The target is a bacterial DUF4031 domain-containing protein.

Target sequence: MILTDKGGHLVSDTSLEELHGFAVHIGLRRSWFQGVRKRHPHYDLTTPRKRSQAVAAGAVVVSSKELVRRMKKITFKARLVI

Starting antibody Fv, numbered sequentially along each chain: VH: QVQLQESGPGLVKPSETLSLTCTVSGFSTLDYFVHWVRQAPGKGLEWLGVIFDADDTYYNTPFTSRLTISVDTSKNQFSLKLSSVTAADTAVYYCARATYLGFDHWGQGTLVTVSS VL: EIVLTQSPDFQSVTPKEKVTITCRASQSVFNFLHWYQQKPDQSPKLLIKHASTLQSGIPSRFSGSGSGTDFTLTINSLEAEDAATYYCQQDYELPFTFGQGTKLEIK

Predicted starting complex, target first:
Amino acid sequence: MILTDKGGHLVSDTSLEELHGFAVHIGLRRSWFQGVRKRHPHYDLTTPRKRSQAVAAGAVVVSSKELVRRMKKITFKARLVI
Amino acid sequence: QVQLQESGPGLVKPSETLSLTCTVSGFSTLDYFVHWVRQAPGKGLEWLGVIFDADDTYYNTPFTSRLTISVDTSKNQFSLKLSSVTAADTAVYYCARATYLGFDHWGQGTLVTVSS
Amino acid sequence: EIVLTQSPDFQSVTPKEKVTITCRASQSVFNFLHWYQQKPDQSPKLLIKHASTLQSGIPSRFSGSGSGTDFTLTINSLEAEDAATYYCQQDYELPFTFGQGTKLEIK
């Protein structure tokens, strides 16, 4: 699931691959991907139009707290799948 | 009902600019992205480019110097201009609506022939 | 850019037989791989999205499988109207690319 919050973070609760494939469709460049070192892999939606485009493409709006909570879930799942 | 329709001249002279219009209905041009794809006679599909916003485009590498894609949201129209055409640019030109789940709607295509 | 190579380029098949078409990507596209059908003088038509999800309105004899670099389109019990050219397409990375196509003819 692709998630976003009021702060304009775009993340996936499933995989980095889902996030990257979604991002390219709404015109986000791969080089804008960030936050890996801080364990917060994301893209920034820096304009209201880009946020609207993300939601129209299927991103689900959640609170920033819920977004962080779901991102922790991905980290555990990925580590368990060695 | 989502619809896309390409239009433009069927014949263009070498070295001139090919100019096409894609008129759309049934979806918001602010929310959905339209891509351009072409197909030379008897050949495969070739992706040309996309417009994400009025000032945000991406063109396939061979076309970066010759291709301009634009949108007029008030007319529900996308435009393609390809400058300095040669016989190699003879093709059926399509516009297509993308989702991240593929190109789900295509125009009927318009043949452009580059010939003297 | 990501190159998609289809196999075979051409196949002549008997109705009711099973047909398999492959698409190999030069690097992983994960599941961002779609299949299209194009009949003569028609626009491409989306068949399979995200490697394996059947597009609405497409007959269940069509199926897709694979992930990463190796993908397969299968037509179970081929019908005469399935004579067409089939293309795979990746949308994981710009520029988006198509395979060279596989033409199916009916014997």

All the structures here, and all the judgments about binding, come from computation and not from experiment.

The first candidate carries light-chain Phe30Arg, in CDR-L1, and scores far below the starting design. The phenylalanine lies against Glu17 on a target helix, whereas with arginine the model finds no reliable placement for the antibody. Arginine might look like a natural partner for glutamate, but the result suggests that a flat ring serves better here than a flexible, charged side chain. The starting design remains the parent sequence, the best so far and the basis for the next candidate.

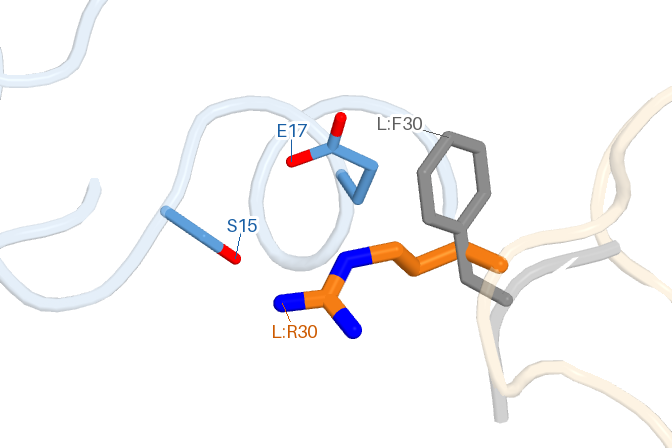
Light-chain Phe30Arg near target Ser15 and Glu17, with the old side chain in gray, the new one in orange and target residues in blue. In every panel, a dashed line is a polar contact in that particular model; some don't hold up in repeat predictions, and the text doesn't count them.

Heavy-chain Tyr58Gln, in CDR-H2, is predicted to be neutral. Tyrosine and glutamine alike only graze Arg29 in a target loop, so there seems to be little to lose by removing the ring. Elsewhere, light-chain Tyr92 loses its contact with target Gly21 at no evident cost. The substitution is not kept.

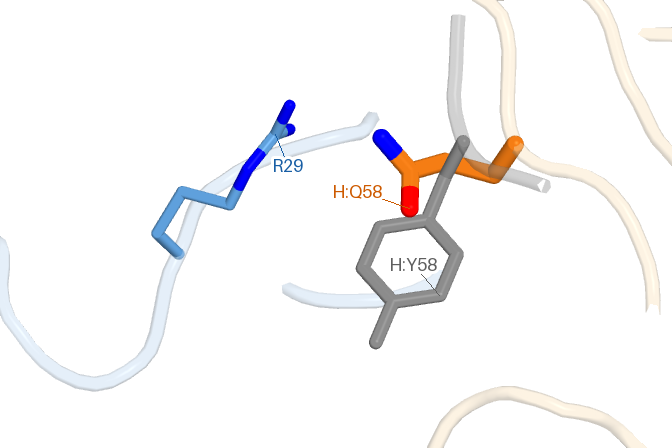
Heavy-chain Tyr58Gln beside target Arg29.

With heavy-chain Phe52Ile, also in CDR-H2, predicted binding is much weaker. Phe52 rests on target Ile26 and Gly27, where a helix gives way to a loop, and its backbone forms a hydrogen bond to target Gln53. The isoleucine candidate has no dependable modelled complex. Glycine leaves the backbone exposed, and a flat ring probably covers that surface better than a branched side chain can. The parent sequence stands.

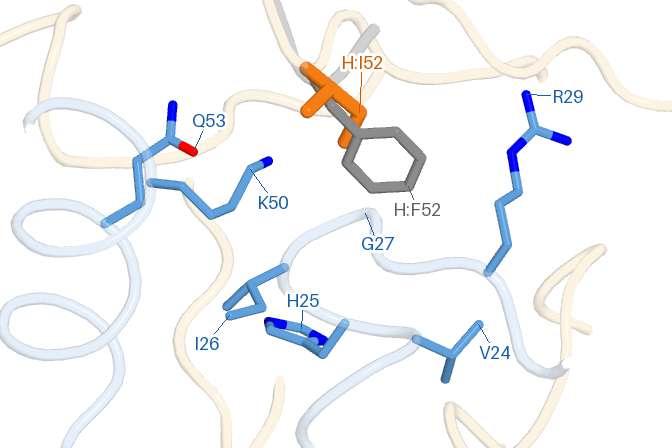
Heavy-chain Phe52Ile among target residues including Ile26, Gly27 and Gln53.

Pairing heavy-chain Phe33Leu with heavy-chain Phe52Ser is predicted to be strongly deleterious. In the parent sequence, Phe33 of CDR-H1 contacts target His25, Ile26 and Gln53, so it shares Ile26 with the Phe52 ring. Without these rings, the model cannot place the antibody with confidence. Lost aromatic packing is a plausible cause, but the cost cannot be divided between the substitutions, and both are dropped.

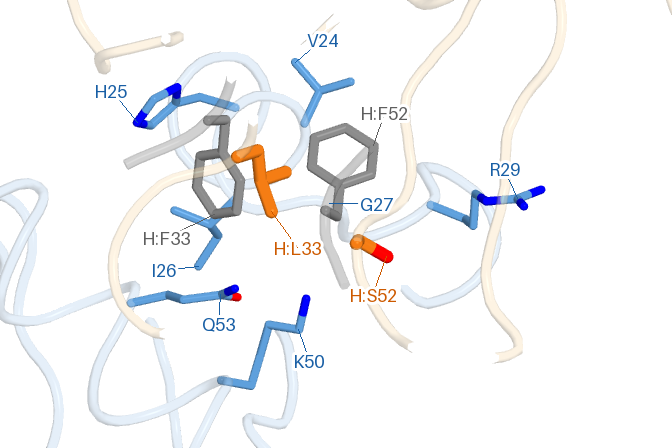
Heavy-chain Phe33Leu and Phe52Ser with target His25, Ile26, Gly27, Gln53 and their neighbors.

Heavy-chain Asp31Tyr, in CDR-H1, is predicted to strengthen binding. The aspartate contacts only target Ala56, while the tyrosine lies along Ser52, Gln53 and Ala56 on adjacent turns of a target helix. A broad ring can cover more of that surface than a short carboxylate, and is less costly to remove from water, which may explain the gain. Although light-chain Tyr92 loses its contact with target Gly21, this candidate becomes the parent sequence.

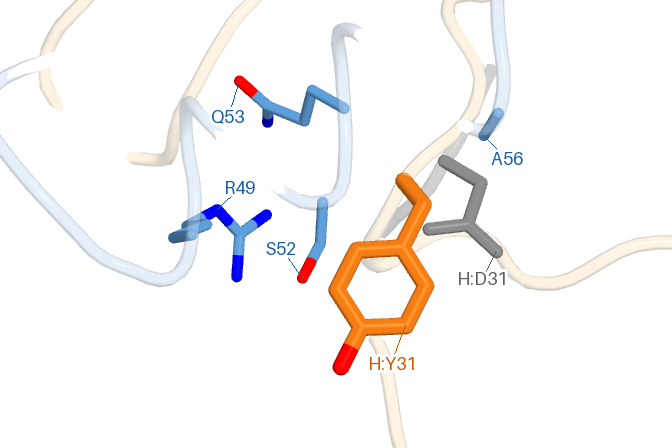
Heavy-chain Asp31Tyr alongside target Arg49, Ser52, Gln53 and Ala56.

The candidate with heavy-chain Phe52Leu is far less likely to bind, by the model. The ring's packing against target Ile26 and Gly27 gives way to a complex too uncertain to interpret. Leucine is hydrophobic and branches farther from the backbone than isoleucine, yet it fares similarly, so hydrophobicity alone appears insufficient here. It is not carried forward.

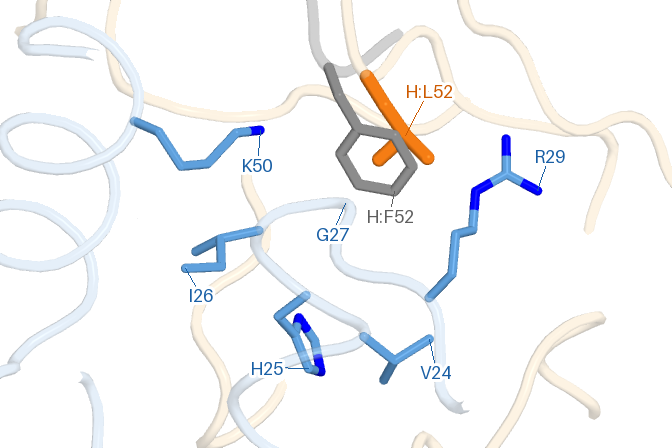
Heavy-chain Phe52Leu facing the target stretch from Val24 to Gly27.

Heavy-chain Phe52Glu scores far below the parent sequence. No trustworthy arrangement emerges, so there are no new contacts to inspect. Glutamate would remove the ring and put a charge against target Ile26 and Gly27, where little is likely to repay the loss of its surrounding water. Phenylalanine stays.

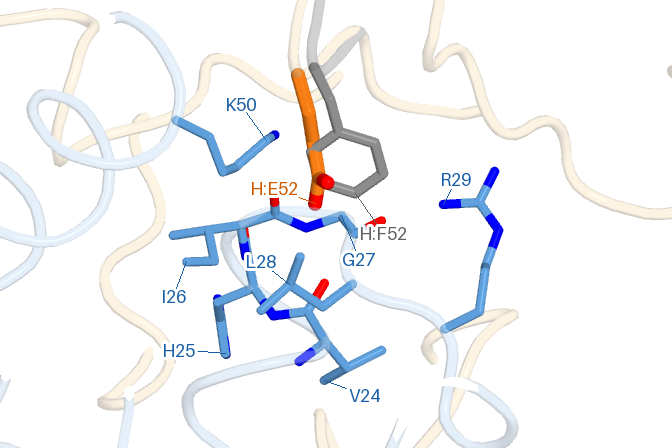
Heavy-chain Phe52Glu, laid onto the earlier design's pose, near target Ile26, Gly27 and Arg29.

Heavy-chain Phe33Asn leaves predicted binding about the same. The ring's contacts with target Ile26 and Gln53 are exchanged for a hydrogen bond to the backbone of target His25. The backbones of heavy-chain Phe52 and Thr57 also gain hydrogen bonds to target Arg49 and Arg29, respectively. Light-chain Tyr92 regains target Gly21, while heavy-chain Tyr31 loses target Gln53. The new contacts may offset the lost packing, and this ring appears replaceable, but the parent sequence is unchanged.

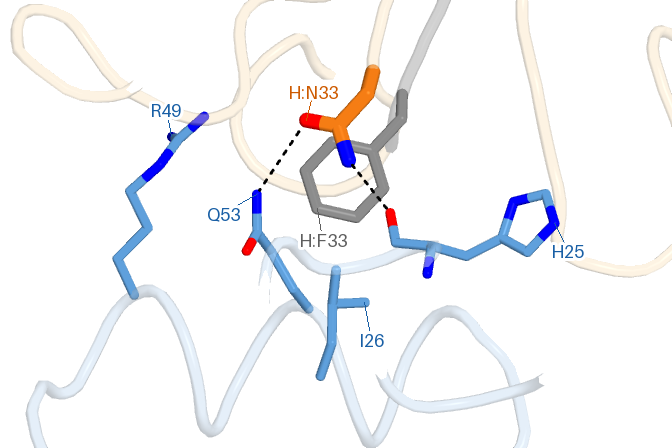
Heavy-chain Phe33Asn with target His25, Ile26, Arg49 and Gln53.

In CDR-H3, heavy-chain Tyr100Ser is predicted to be neutral. Tyrosine lies against target Phe22 and His25, and the much smaller serine retains only His25. Meanwhile, a backbone hydrogen bond forms between heavy-chain Thr57 and target Arg29, and another disappears between heavy-chain Leu30 and target Arg49. The aromatic contact with target Phe22 apparently matters less than its appearance suggests. Serine is not adopted.

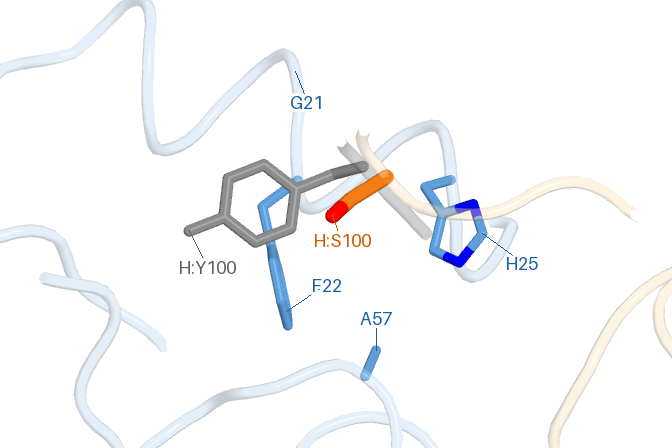
Heavy-chain Tyr100Ser near target Gly21, Phe22, His25 and Ala57.

A candidate combining heavy-chain Phe52Tyr and heavy-chain Tyr100Trp scores above the parent sequence. Tyr52 preserves the ring contact with target Ile26 and Gly27 and adds a hydrogen bond to the backbone of target Val24, although its own backbone bond to target Gln53 is lost. Trp100 keeps target Phe22 and His25 and extends to Glu18. Either the added hydroxyl or the larger ring could account for the gain, and this candidate alone cannot separate them. Both join Tyr31 in the new parent sequence.

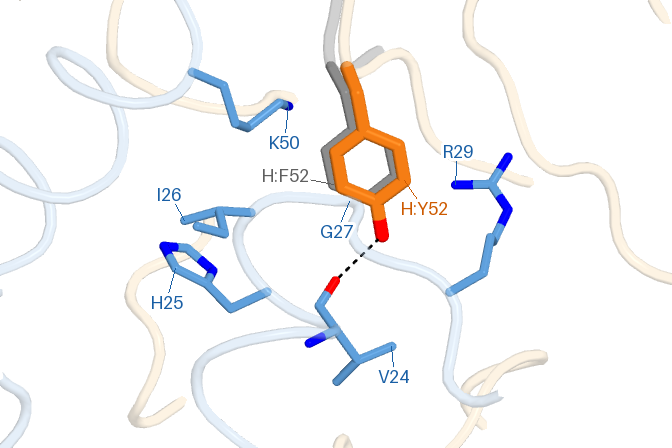
Heavy-chain Phe52Tyr with target Val24, His25, Ile26 and Gly27 among the residues drawn.

The reversal heavy-chain Trp100Tyr scores about level with the parent sequence. Tyrosine still contacts target Phe22 and His25, and touches Gly21 in place of Glu18. Because heavy-chain Tyr52 is present in both, this comparison separates the previous pair: tryptophan adds little, so Phe52Tyr probably supplies most of the gain, perhaps through its hydroxyl. The parent sequence retains Trp100.

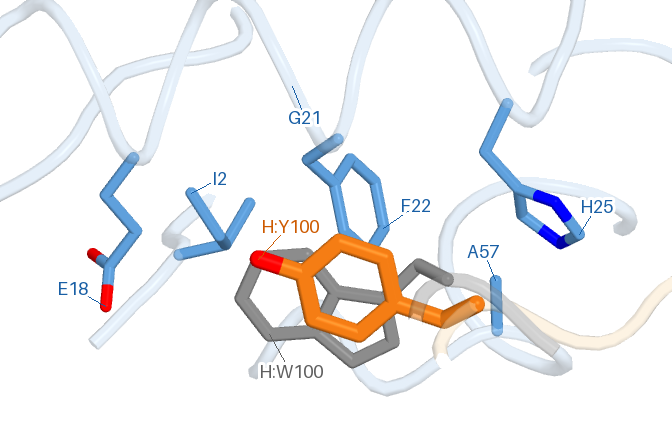
Heavy-chain Trp100Tyr among target residues including Glu18, Gly21, Phe22 and His25.

Light-chain Phe32His, in CDR-L1, makes little difference to predicted binding. Phenylalanine covers target Glu17, Glu18 and Gly21, whereas histidine forms a hydrogen bond to the backbone of Glu17. As at heavy-chain position 33, a polar contact seems able to stand in for ring packing without improving on it. Phe32 stays.

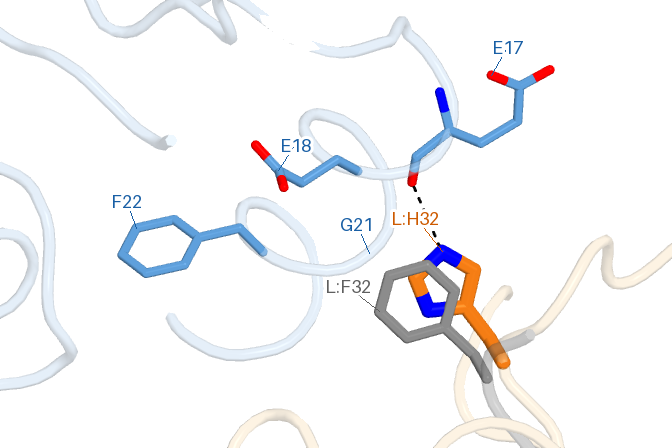
Light-chain Phe32His beside target Glu17, Glu18, Gly21 and Phe22.

With heavy-chain Tyr58Trp, the antibody is about as likely to bind as before, by the model. The larger ring makes the same glancing contact with target Arg29 as tyrosine. Together with the glutamine result, this suggests a position at the rim of the interface, where side-chain size counts for little. The substitution is set aside.

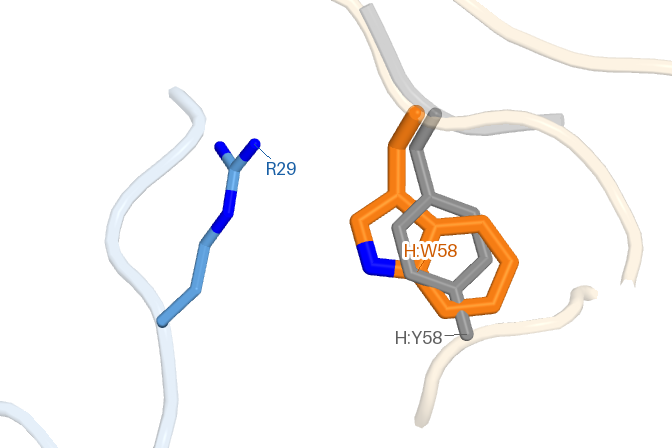
Heavy-chain Tyr58Trp next to target Arg29.

Heavy-chain Tyr52Pro is predicted to weaken binding greatly. Tyrosine supplies both the packing on target Ile26 and Gly27 and the hydrogen bond to Val24, and with proline the model settles on no convincing complex. Proline has neither an aromatic ring nor a hydroxyl, and its constrained backbone may also distort CDR-H2. Tyr52 is retained.

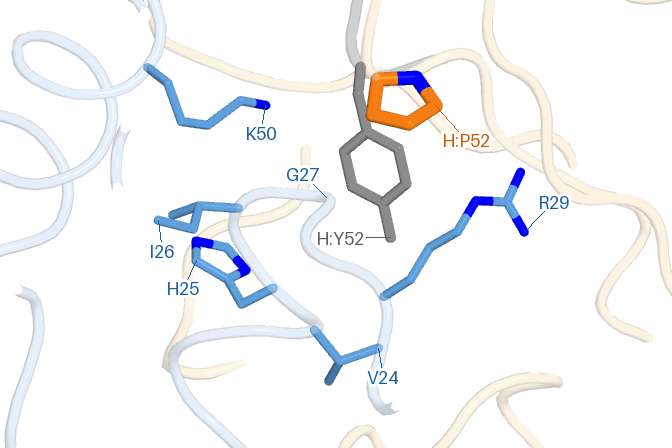
Heavy-chain Tyr52Pro opposite target Val24, His25, Ile26 and Gly27.

Together, heavy-chain Leu30Trp and heavy-chain Tyr52His score far below the parent sequence. Trp30, in CDR-H1, keeps leucine's backbone hydrogen bond to target Gln53 and adds packing and a backbone bond to target Arg49. His52 still lies on target Ile26 and Gly27, trades the Val24 bond for bonds to the backbone of target His25 and Gly27, and reaches Gln53 through its own backbone. Heavy-chain Thr29 also gains a backbone bond to target Arg49.

Against these gains, packing is lost between heavy-chain Tyr31 and target Gln53, light-chain Phe32 and target Glu18, and light-chain Tyr92 and target Glu17. The contacts do not readily explain so large a drop, and neither substitution can be blamed alone. Extra hydrogen bonds evidently do not guarantee stronger predicted binding, and the pair is discarded.

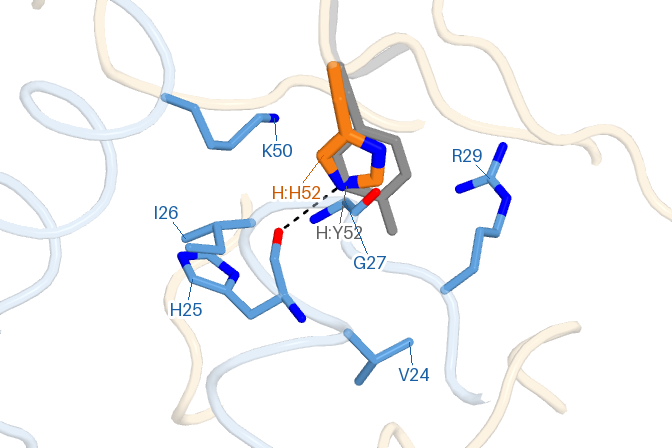
Heavy-chain Tyr52His with target residues including Val24, His25, Ile26 and Gly27.

Light-chain Asp91Thr, in CDR-L3, is predicted to be beneficial. Aspartate only brushes target Val24, and threonine only brushes Gly21 and Val24, so direct contacts do not account for the improvement. One possibility is that a neutral side chain is easier than a carboxylate to shelter from water beside this nonpolar patch. This candidate becomes the parent sequence.

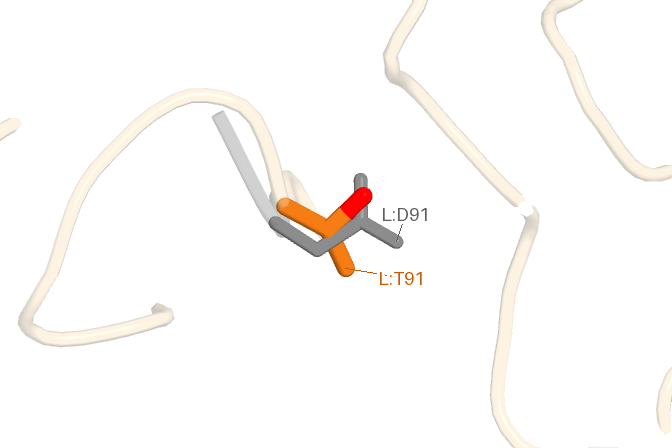
Light-chain Asp91Thr, with no target residue close enough to be drawn.

Predicted binding is essentially unchanged by light-chain Phe96Tyr, also in CDR-L3. Phenylalanine sits against target Val24, while tyrosine has only marginal contact with Val24 and His25. Unlike the hydroxyl at heavy-chain position 52, this one finds no hydrogen-bond partner on the target, which may be why it adds nothing. Phe96 stays.

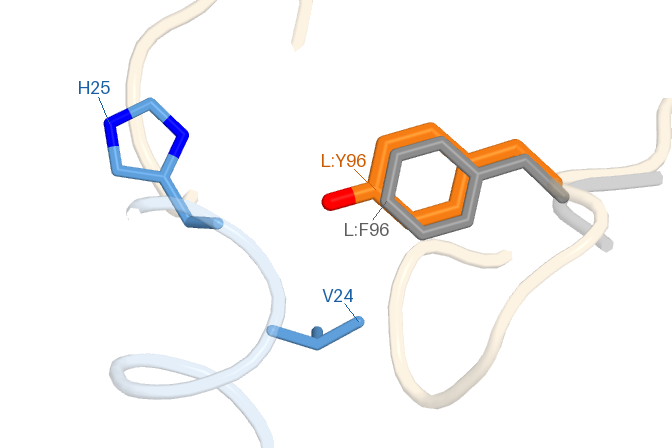
Light-chain Phe96Tyr near target Val24 and His25.

Heavy-chain Tyr52Asn combined with light-chain Leu94Trp makes predicted binding much weaker. Asn52 loses tyrosine's packing and its hydrogen bond to target Val24, and merely skims target His25, Gly27, Arg49 and Gln53. In CDR-L3, Trp94 keeps leucine's contact with target Val24 and spreads onto Gly27 and Arg29. Earlier single substitutions make the missing heavy-chain ring the likelier cause, but the tryptophan's own effect is unknown. Neither is kept.

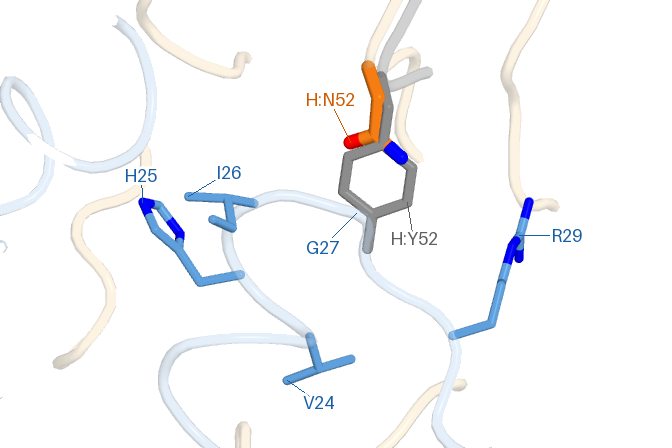
Heavy-chain Tyr52Asn with target Val24, His25, Ile26, Gly27 and Arg29.

The best design overall carries heavy-chain Asp31Tyr, Phe52Tyr and Tyr100Trp together with light-chain Asp91Thr. It scores far above the starting design, and its interface is predicted with confidence.

Final sequence: VH: QVQLQESGPGLVKPSETLSLTCTVSGFSTLYYFVHWVRQAPGKGLEWLGVIYDADDTYYNTPFTSRLTISVDTSKNQFSLKLSSVTAADTAVYYCARATWLGFDHWGQGTLVTVSS VL: EIVLTQSPDFQSVTPKEKVTITCRASQSVFNFLHWYQQKPDQSPKLLIKHASTLQSGIPSRFSGSGSGTDFTLTINSLEAEDAATYYCQQTYELPFTFGQGTKLEIK

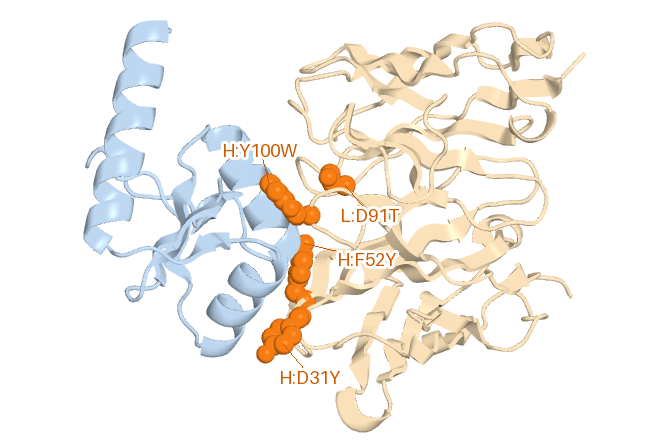
The whole final complex, with the target in pale blue, the antibody in pale orange and the side chains that differ from the start as orange spheres.

The predictions favor a binder that covers the target's helical surface from Glu17 to Ile26, the loop just beyond it, and the helix face from Arg49 to Ala56. The clearest preference is at heavy-chain position 52, for a six-membered aromatic ring over target Ile26 and Gly27, ideally a tyrosine that can also hydrogen-bond to the Val24 backbone. They also favor tyrosine at heavy-chain 31 along target Ser52, Gln53 and Ala56, phenylalanine over arginine at light-chain 30 against target Glu17, and threonine over aspartate at light-chain 91.

Around these positions, the modelled complex retains salt bridges from heavy-chain Asp53 and Asp56 to target Arg49 and Arg29, respectively, although no candidate tests them. Light-chain Leu94 and Phe96 provide nonpolar cover for target Val24. There is more freedom at heavy-chain 33, 58 and 100 and light-chain 32 and 96, where every substitution tried alone is predicted to be neutral.

The predictions argue against aliphatic, acidic or proline side chains at heavy-chain 52. Serine, histidine and asparagine there also fare poorly, though each is tested only alongside another substitution. More generally, they warn against giving up the ring at heavy-chain 52 or light-chain 30 for the promise of a complementary charge or extra hydrogen bonds.